Q: The target is the transposon-transfer assisting protein from Bacillota: MRNVNLEENELTITAIFQQHTKEETIQTLKEALEVLEQEESDSENDEIIEIINSTVGKLQQIEDKYYYSLDLNYYLNNLEDDAYEA

The starting nanobody is: DVQLVESGGGLVQPGGSLRLSCAASGRTLITYAMGWFRQAPGKEREFIGAIIWANGETKYAVSEKGRFTISRDNSKNTLYLQMNSLRPEDTAVYYCAALRLLSRGLFRDDVDYWGQGTLVTVSS

The predicted pose of the binder on its target:
Amino acid sequence: MRNVNLEENELTITAIFQQHTKEETIQTLKEALEVLEQEESDSENDEIIEIINSTVGKLQQIEDKYYYSLDLNYYLNNLEDDAYEA
Amino acid sequence: DVQLVESGGGLVQPGGSLRLSCAASGRTLITYAMGWFRQAPGKEREFIGAIIWANGETKYAVSEKGRFTISRDNSKNTLYLQMNSLRPEDTAVYYCAALRLLSRGLFRDDVDYWGQGTLVTVSS
């Protein structure tokens, strides 16, 4: 296991904010931090801010090859819909 | 709190098209999924589809067959529903919805905010 291993919630946050490139995704996460920090304090936003900070630090260190091999869509599969059951 | 206001409903002939809008305010949407639901008279509310605000990814109800398209305009804080090839059975009140995404990466089942709805009537 690599020293820079993304936790499941970090992979999910990456997927929620993903862009075309790793570098664009990192920039979008940094911009999200600025927006979230300007809003009134909220316990869920504080947790998201902490996770985004950790995620940015890890993404800046992982190899591009490893990043682009991630199946980020897997972590989006849990989007719930209230009107539908499979 | 997020306030959601739908607009663009009205009377349209079968085969026609209509674009619904949902203007959002109060909070940033970047930690939300936004979606469309509808409720026809005498029926339960039905999920149409949703978009993850931050990345623009969309998911549609399994029953949806591609006549409807969800999009958003981040600069206007507005969600859209483009409806094409409308049929009388599409007659319903259409609701905009917001679902807050949790920091642990889990999506909730419940909608956190609802709009008041906009009526679409498809009739000759």
């Amino acid at each position: 296991m690599r020293n820079v291993n993304l936790e499941e919630n970090e992979l999910t946050i990456t997927a929620i904010f993903q862009q075309h490139t790793k570098e664009e995704t990192i920039q979008t996460l940094k911009e999200a931090l600025e927006v979230l920090e300007q809003e009134e304090s909220d316990s869920e936003n504080d947790e998201i801010i902490e996770i985004i900070n950790s995620t940015v630090g890890k993404l800046q260190q992982i190899e591009d090859k490893y990043y682009y091999s991630l199946d980020l869509n897997y972590y989006l599969n849990n989007l719930e819909d209230d009107a539908y059951e499979a | 709190d997020v306030q959601l206001v739908e607009s663009g409903g009205g009377l349209v002939q079968p085969g026609g098209s209509l674009r619904l809008s949902c203007a959002a305010s109060g909070r940033t949407l970047i930690t939300y999924a936004m979606g469309w639901f509808r409720q026809a008279p005498g029926k339960e509310r039905e999920f149409i589809g949703a978009i993850i605000w931050a990345n623009g990814e969309t998911k549609y109800a399994v029953s949806e067959k591609g006549r409807f398209t969800i999009s958003r305009d981040n600069s206007k804080n507005t969600l859209y529903l483009q409806m094409n090839s409308l049929r009388p059975e599409d007659t319903a009140v259409y609701y905009c919805a917001a679902l807050r995404l949790l920091s642990r990466g889990l999506f909730r089942d419940d909608v956190d905010y609802w709009g008041q709805g906009t009526l679409v009537t498809v009739s000759s």

A: Every structure and binding effect here is computed, not measured.

Q: With each chain numbered sequentially, what does the binder mutation p.Ile52Gln do to affinity?

A: It leaves predicted affinity about the same. Ile52 in CDR2 rests against target Ile16 and Leu76, while glutamine only grazes that area. New contacts elsewhere, such as binder Leu101 with target Ile13, may compensate. The starting design remains the parent sequence.

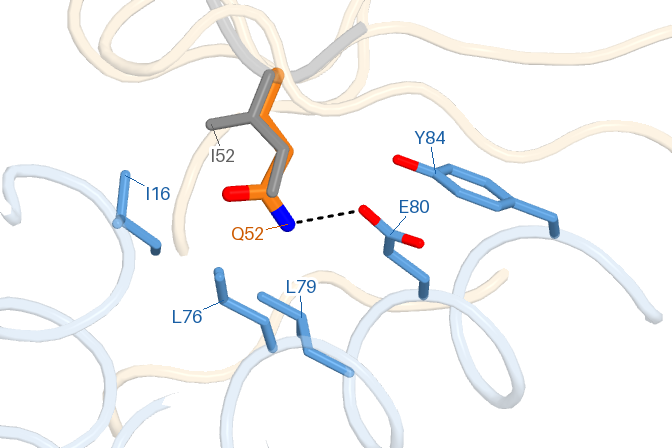
Mutation p.Ile52Gln, old side chain gray and new orange, with target Ile16, Leu76, Leu79, Glu80 and Tyr84 in blue. In every panel, a dashed line is a polar contact in that particular model; the discussion ignores those that don't recur across predictions.

Q: Is p.Arg100Tyr/p.Ser103Tyr/p.Arg104Leu/p.Phe107His likely to make the binder stickier?

A: No, predicted binding is about unchanged, so the parent sequence stays. In CDR3, losing Arg100 removes salt bridges to target Asp42 and Glu44, while Leu104 gains target Ile51 and position 107 trades target Leu79 for Asp82. Gains and losses may cancel.

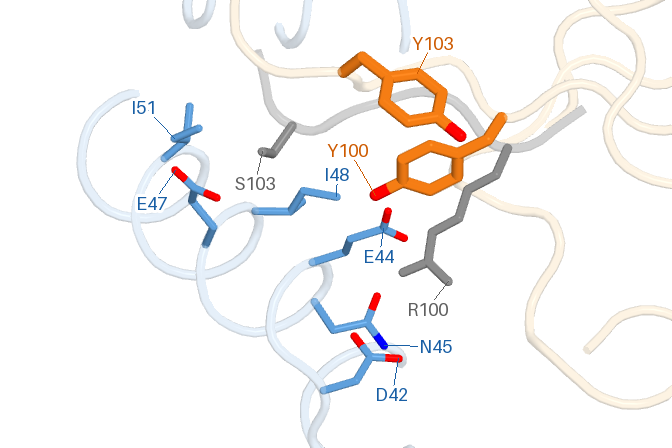
Mutations p.Arg100Tyr/p.Ser103Tyr with target Asp42, Glu44, Asn45 and Ile48.

Q: Tell me whether p.Asp110Asn affects binding.

A: It doesn't appear to in the model. Neither side chain at this CDR3 position keeps a lasting contact with the target, and the mutation is not retained.

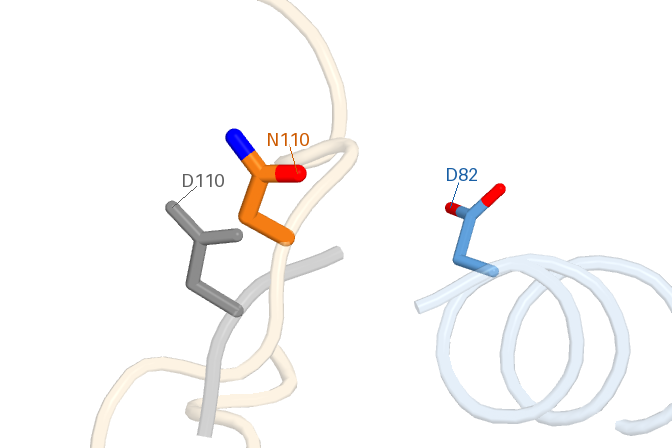
Mutation p.Asp110Asn with target Asp82.

Q: What does p.Ala54Leu/p.Arg100Gly/p.Gly105Ala do to affinity?

A: It reduces predicted affinity and is dropped. In the parent sequence, Ala54 in CDR2 sits against target Ile16 and Phe17, and Arg100 makes salt bridges that glycine cannot. The variant cannot be placed reliably on the target, so the cause is uncertain.

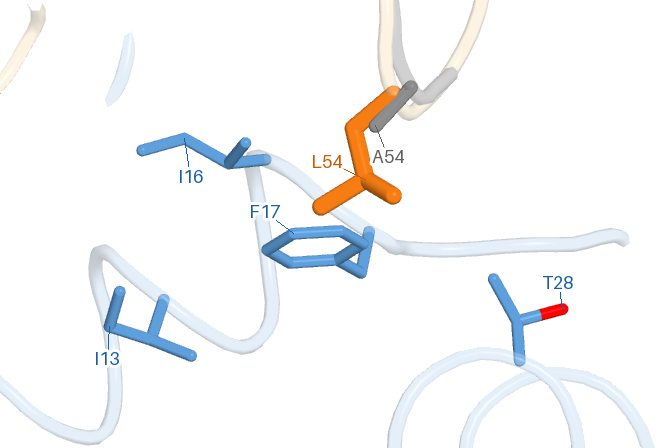
Mutation p.Ala54Leu, laid onto the parent's pose, with target Ile13, Ile16, Phe17 and Thr28.

Q: Is p.Ala33Ile likely to make the binder stickier?

A: Yes, it is predicted to be stickier, and it joins the parent sequence. The contacts don't readily explain why: Ala33 in CDR1 grazes target Leu79, and isoleucine has no steady partner. The binder shifts, gaining a backbone hydrogen bond from its Ala54 to target Gln19 but losing CDR1 contacts with target Glu39 and Asp42.

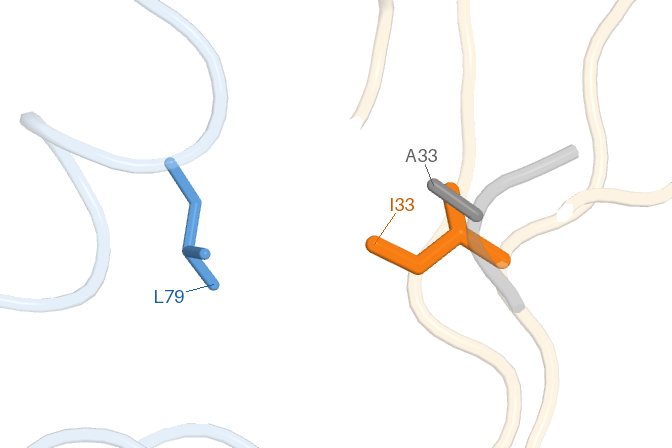
Mutation p.Ala33Ile with target Leu79.

Q: Does p.Glu57Arg/p.Leu106Trp/p.Val111Ala affect binding?

A: It seems to: modelled binding improves, and all three are carried forward. Glu57 in CDR2 only brushes target Leu76 and Glu80. Arginine lies against both, with a salt bridge to Glu80 and a hydrogen bond to target Asn77, so a positive charge plausibly suits this acidic patch. With the pose shifted, Trp106 in CDR3 also reaches target Glu85 and Ala86, while position 111 stays uninvolved. This step alone cannot apportion the credit.

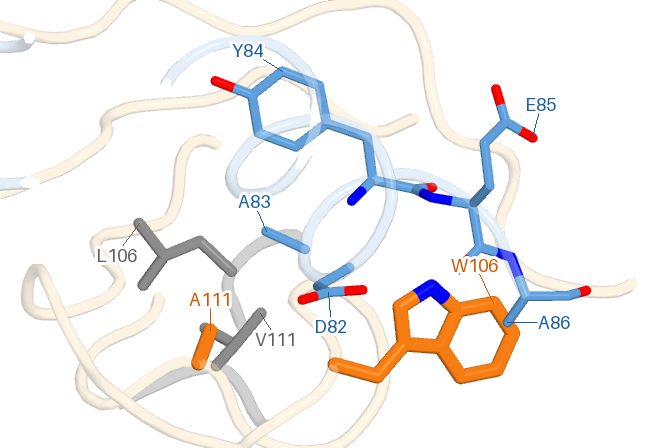
Mutations p.Leu106Trp/p.Val111Ala, the old binder laid onto the new pose, with target Asp82 through Ala86.

Q: How does p.Ala54Leu/p.Arg57Gln/p.Leu102Ile/p.Gly105Arg change affinity?

A: It greatly reduces predicted affinity, so the parent sequence stands. Gln57 gives up arginine's contacts for a hydrogen bond to target Gln19. Position 54 moves from target Phe17 to Ala32, Val35 and Leu36, and position 102 in CDR3 loses target Asn9, Thr12 and Ile13. Several anchors seem to slip as the pose shifts.

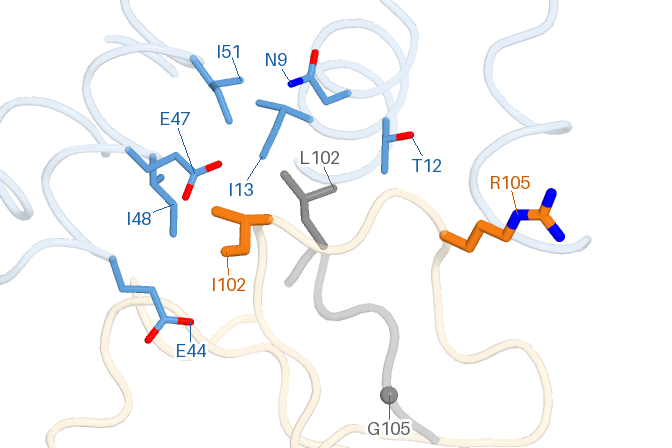
Mutations p.Leu102Ile/p.Gly105Arg with target Asn9, Thr12, Ile13, Glu47, Ile48 and Ile51.

Q: Is p.Arg57Asn likely to make the binder stickier?

A: No, it is predicted to be less sticky, and arginine stays. Asparagine still meets target Leu76 but loses the hydrogen bond to Asn77 and the salt bridge to Glu80, and the binder shifts. Arginine's reach and charge probably both matter.

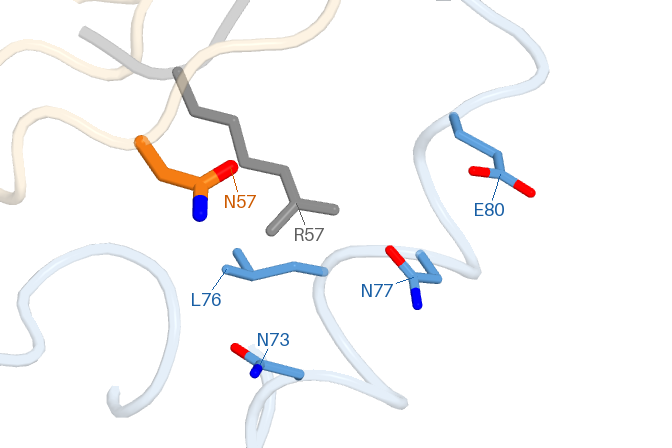
Mutation p.Arg57Asn with target Asn73, Leu76, Asn77 and Glu80.

Q: Tell me whether p.Ala54Trp affects binding.

A: It seems to: computed binding weakens, so alanine stays. Tryptophan keeps target Phe17 and adds target Thr28, but binder Ile30 loses its own contact with Phe17. Bulk here may crowd the site, which also fits the steps containing Leu54.

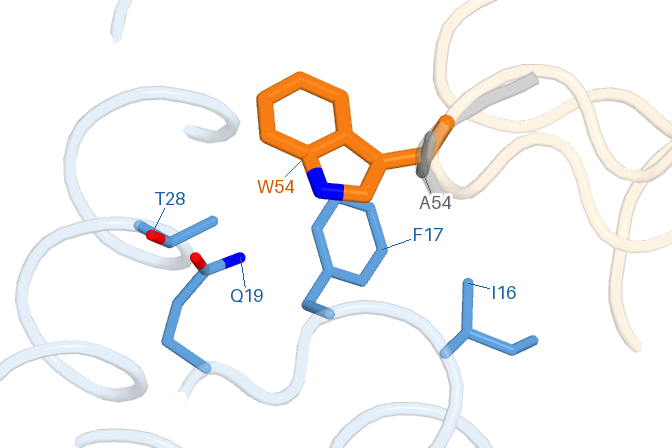
Mutation p.Ala54Trp with target Ile16, Phe17, Gln19 and Thr28.

Q: What does p.Ile30Gln/p.Ile33Leu/p.Ile51Leu/p.Lys59Leu do to affinity?

A: It sharply lowers predicted affinity and is discarded. In the parent sequence, Ile30 in CDR1 nestles among target Phe17, Ala32 and Leu36, and Lys59 in CDR2 pairs with target Asp81. Making the first polar and the second neutral could hurt, but without a dependable pose that is conjecture.

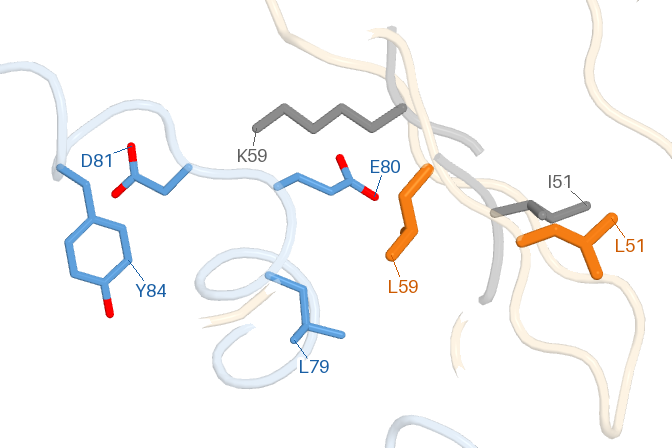
Mutations p.Ile51Leu/p.Lys59Leu with target Leu79, Glu80, Asp81 and Tyr84.

Q: Is p.Ile30Leu/p.Ile33Phe/p.Asn55Met/p.Trp106Ile likely to make the binder stickier?

A: Yes, it is expected to be stickier, and it becomes the parent sequence. Ile33 by now contacts target Leu79 and Tyr84, and phenylalanine adds Ala83. Met55 in CDR2 exchanges a hydrogen bond to the target backbone for nonpolar contact with target Ile16 and Leu76. Leu30 keeps target Ala32 and trades Phe17 and Leu36 for Val35, while Ile106 only skims the target's tail. Better hydrophobic coverage may explain the gain, though no mutation is isolated.

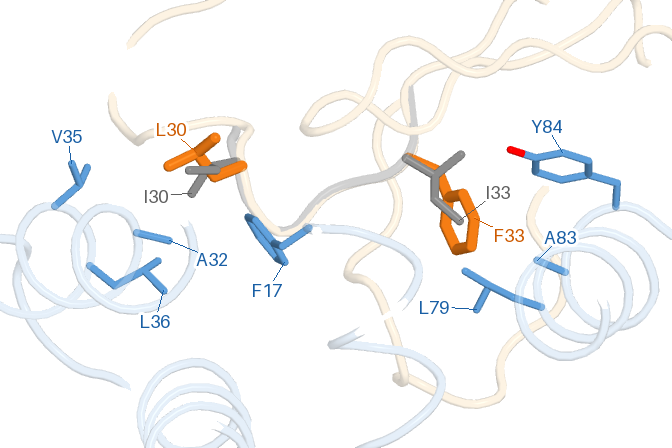
Mutations p.Ile30Leu/p.Ile33Phe with target Phe17, Ala32, Val35, Leu79, Ala83 and Tyr84.

Q: Does p.Phe33Thr/p.Lys59Tyr/p.Ile106Pro/p.Phe107Ser affect binding?

A: It seems to: predicted binding weakens greatly, and none is kept. Thr33 and Ser107 both lose target Ala83 and Tyr84, and Tyr59 cannot make the salt bridge to target Asp81. The pose shifts, perhaps because two aromatic rings no longer hold this end of the target.

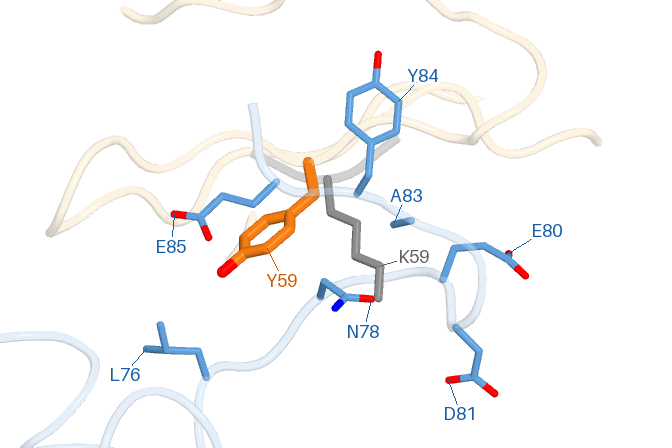
Mutation p.Lys59Tyr with target Asn78, Glu80, Asp81, Tyr84 and Glu85.

Q: What happens to affinity with p.Arg27Asp/p.Thr28Ile/p.Leu99His?

A: Computed affinity falls steeply, so the parent sequence is unchanged. In CDR1, Asp27 loses the salt bridge to target Asp42, and Ile28 keeps target Val35 but loses the backbone hydrogen bond to Glu39. His99 in CDR3 makes no lasting contact in the shifted pose. A negative charge probably suits this acidic target loop poorly.

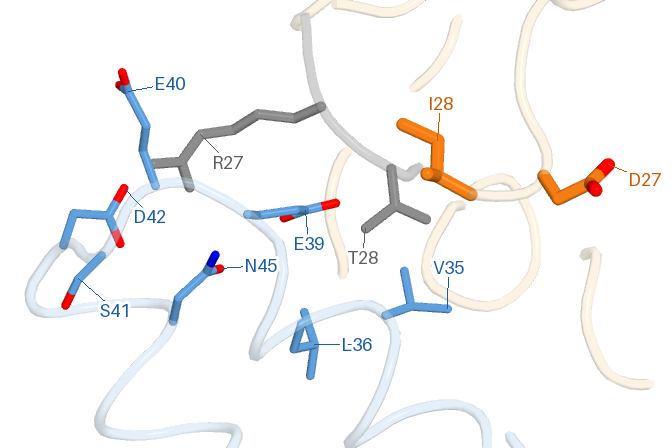
Mutations p.Arg27Asp/p.Thr28Ile with target Val35, Glu39, Glu40 and Asp42.

Q: Is p.Phe107Trp likely to make the binder stickier?

A: No, it is modelled as less sticky, and phenylalanine stays. Both residues lean on target Tyr84 and share a backbone hydrogen bond with target Ala83. Tryptophan even adds packing against Ala83, so the contacts don't account for the loss.

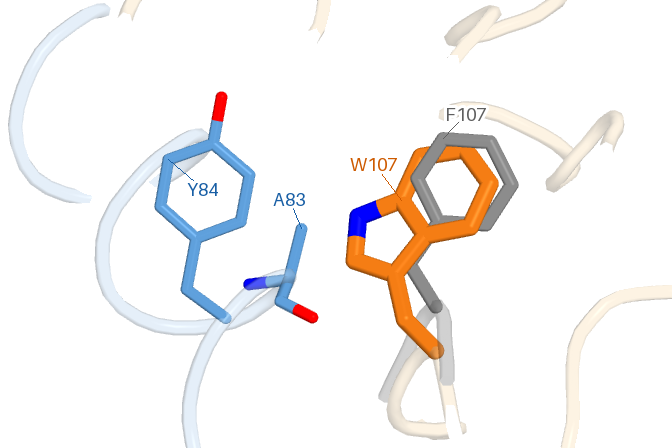
Mutation p.Phe107Trp with target Ala83 and Tyr84.

Q: Tell me whether p.Ala54Leu/p.Arg57Gln/p.Thr58Asn/p.Arg100Tyr affects binding.

A: It seems to: predicted binding is much weaker, and the set is dropped. The binder docks differently, with Gln57 disengaged and Leu54 spreading onto target Ala32, Val35 and Leu36. Tyr100 hydrogen-bonds to target Glu47 and the Glu44 backbone, which apparently cannot make up for losing the salt bridges of both arginines.

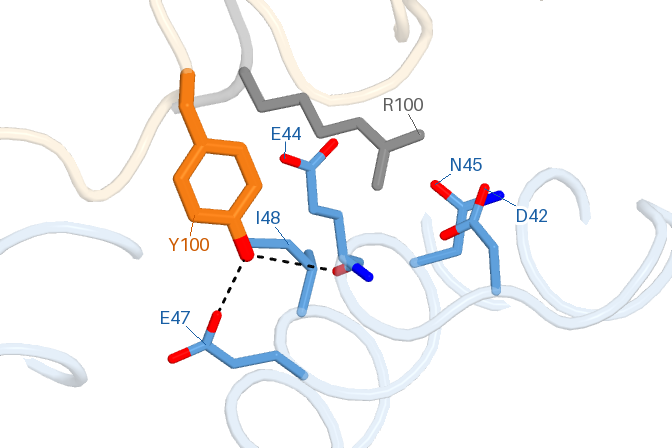
Mutation p.Arg100Tyr with target Asp42, Glu44, Glu47 and Ile48.

Q: What does p.Arg57Tyr do to affinity?

A: It greatly reduces predicted affinity, so arginine stays. Tyrosine still touches target Glu80 but loses the salt bridge, the hydrogen bonds to target Asn73 and Asn77, and the contact with Leu76. A rigid, neutral ring seems a poor substitute for a flexible, charged chain.

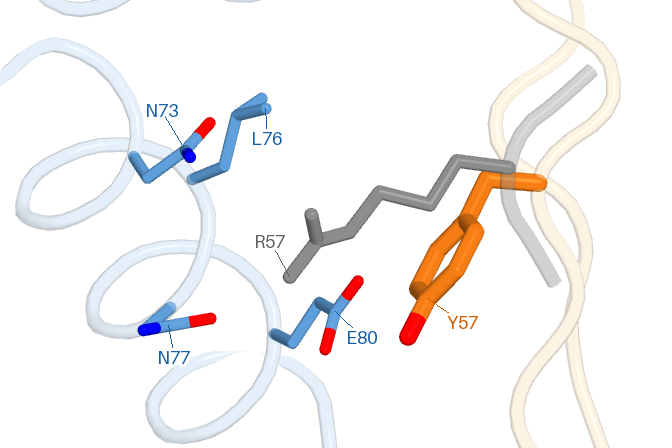
Mutation p.Arg57Tyr with target Asn73, Leu76, Asn77 and Glu80.

Q: Is p.Asp112Asn likely to make the binder stickier?

A: No, expected binding is about the same, and the mutation is not kept. Asp112 in CDR3 lies near the like charge of target Glu44, which neutral asparagine merely brushes. That repulsion apparently costs little.

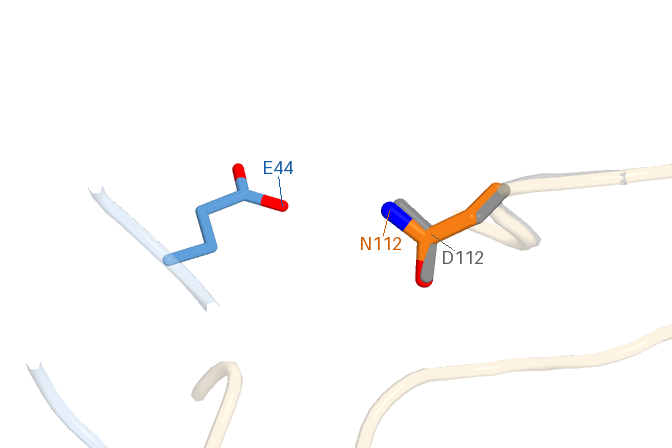
Mutation p.Asp112Asn with target Glu44.

Q: Does p.Phe33Thr/p.Met55Arg/p.Lys59Tyr affect binding?

A: It seems to: modelled binding weakens sharply, and the parent sequence stands. Arg55 and Tyr59 find hydrogen bonds to the target backbone, but the salt bridge to target Asp81 disappears. As the pose shifts, binder positions 33, 47, 50 and 59 all lose target Tyr84, suggesting that the cradle around that ring matters.

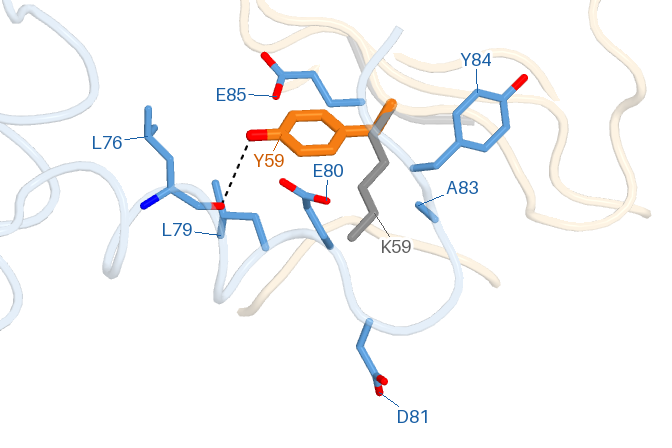
Mutation p.Lys59Tyr with target Leu76, Glu80, Asp81 and Tyr84.

Q: What does p.Leu102Phe/p.Gly105Ser/p.Ile106Phe/p.Phe107Asp do to affinity?

A: It reduces predicted affinity and is not adopted. Phe102 adds target Ile48, Ile51 and Leu79 to leucine's contacts, and positions 105 and 106 stay marginal. Asp107, however, loses target Ala83 and Tyr84 and brings a negative charge toward an acidic stretch, which may outweigh the extra packing.

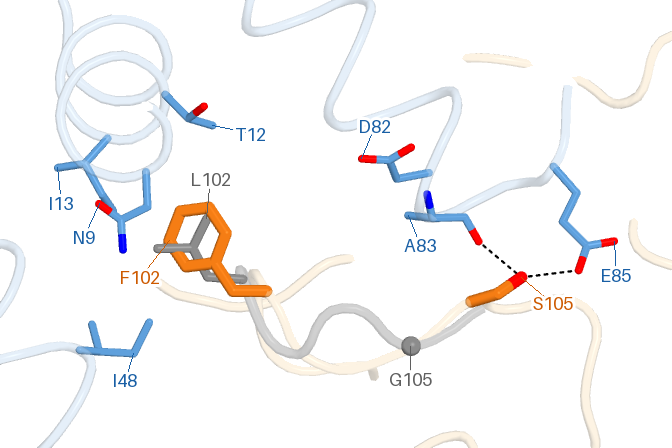
Mutations p.Leu102Phe/p.Gly105Ser with target Asn9, Thr12, Ile13, Ile48, Asp82 and Ala83.

Q: Which design comes out best overall?

A: The one carrying p.Ile30Leu/p.Ala33Phe/p.Asn55Met/p.Glu57Arg/p.Leu106Ile/p.Val111Ala relative to the start. It is predicted to bind far better than the starting nanobody, with a confidently modelled interface.

Its sequence is: DVQLVESGGGLVQPGGSLRLSCAASGRTLLTYFMGWFRQAPGKEREFIGAIIWAMGRTKYAVSEKGRFTISRDNSKNTLYLQMNSLRPEDTAVYYCAALRLLSRGIFRDDADYWGQGTLVTVSS

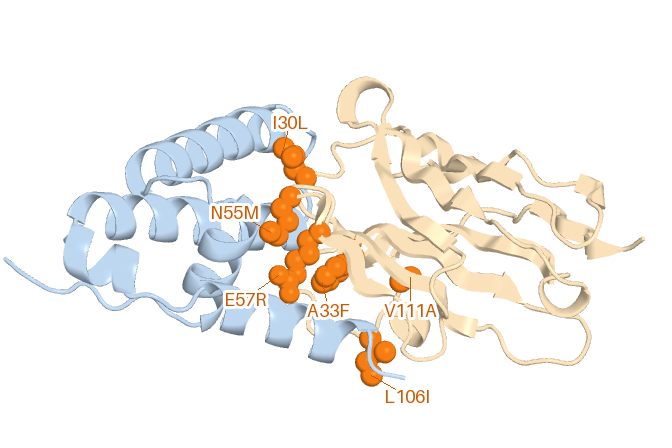
The whole final complex, target pale blue and binder pale orange, with side chains that differ from the start as orange spheres.

Q: What does this target want from a binder?

A: The predictions favor positive side chains facing its acidic patches. The clearest case is binder Arg57, which engages target Glu80, Asn73 and Asn77. Binder Arg27 pairs with target Asp42, Lys59 with target Asp81, and Arg100 with target Asp42 and Glu44. Those three change only alongside other mutations, and one combination tolerates losing Arg100.

They also favor hydrophobic coverage of two areas. Binder Phe33 and Phe107, with Ala50 and framework Phe47, surround target Tyr84. Binder Ile52, Ala54, Met55, Leu101 and Leu102 cover the target helix bearing Ile13, Ile16 and Phe17, while binder Thr28, Leu30 and Thr31 meet target Val35 or Leu36.

The predictions argue against bulk at binder position 54, neutral replacements for Arg57, and tryptophan at 107. Combinations that remove Phe33 or Lys59, or put aspartate at 27 or 107, also fare poorly, while neutralizing binder Asp110 or Asp112 brings no predicted gain.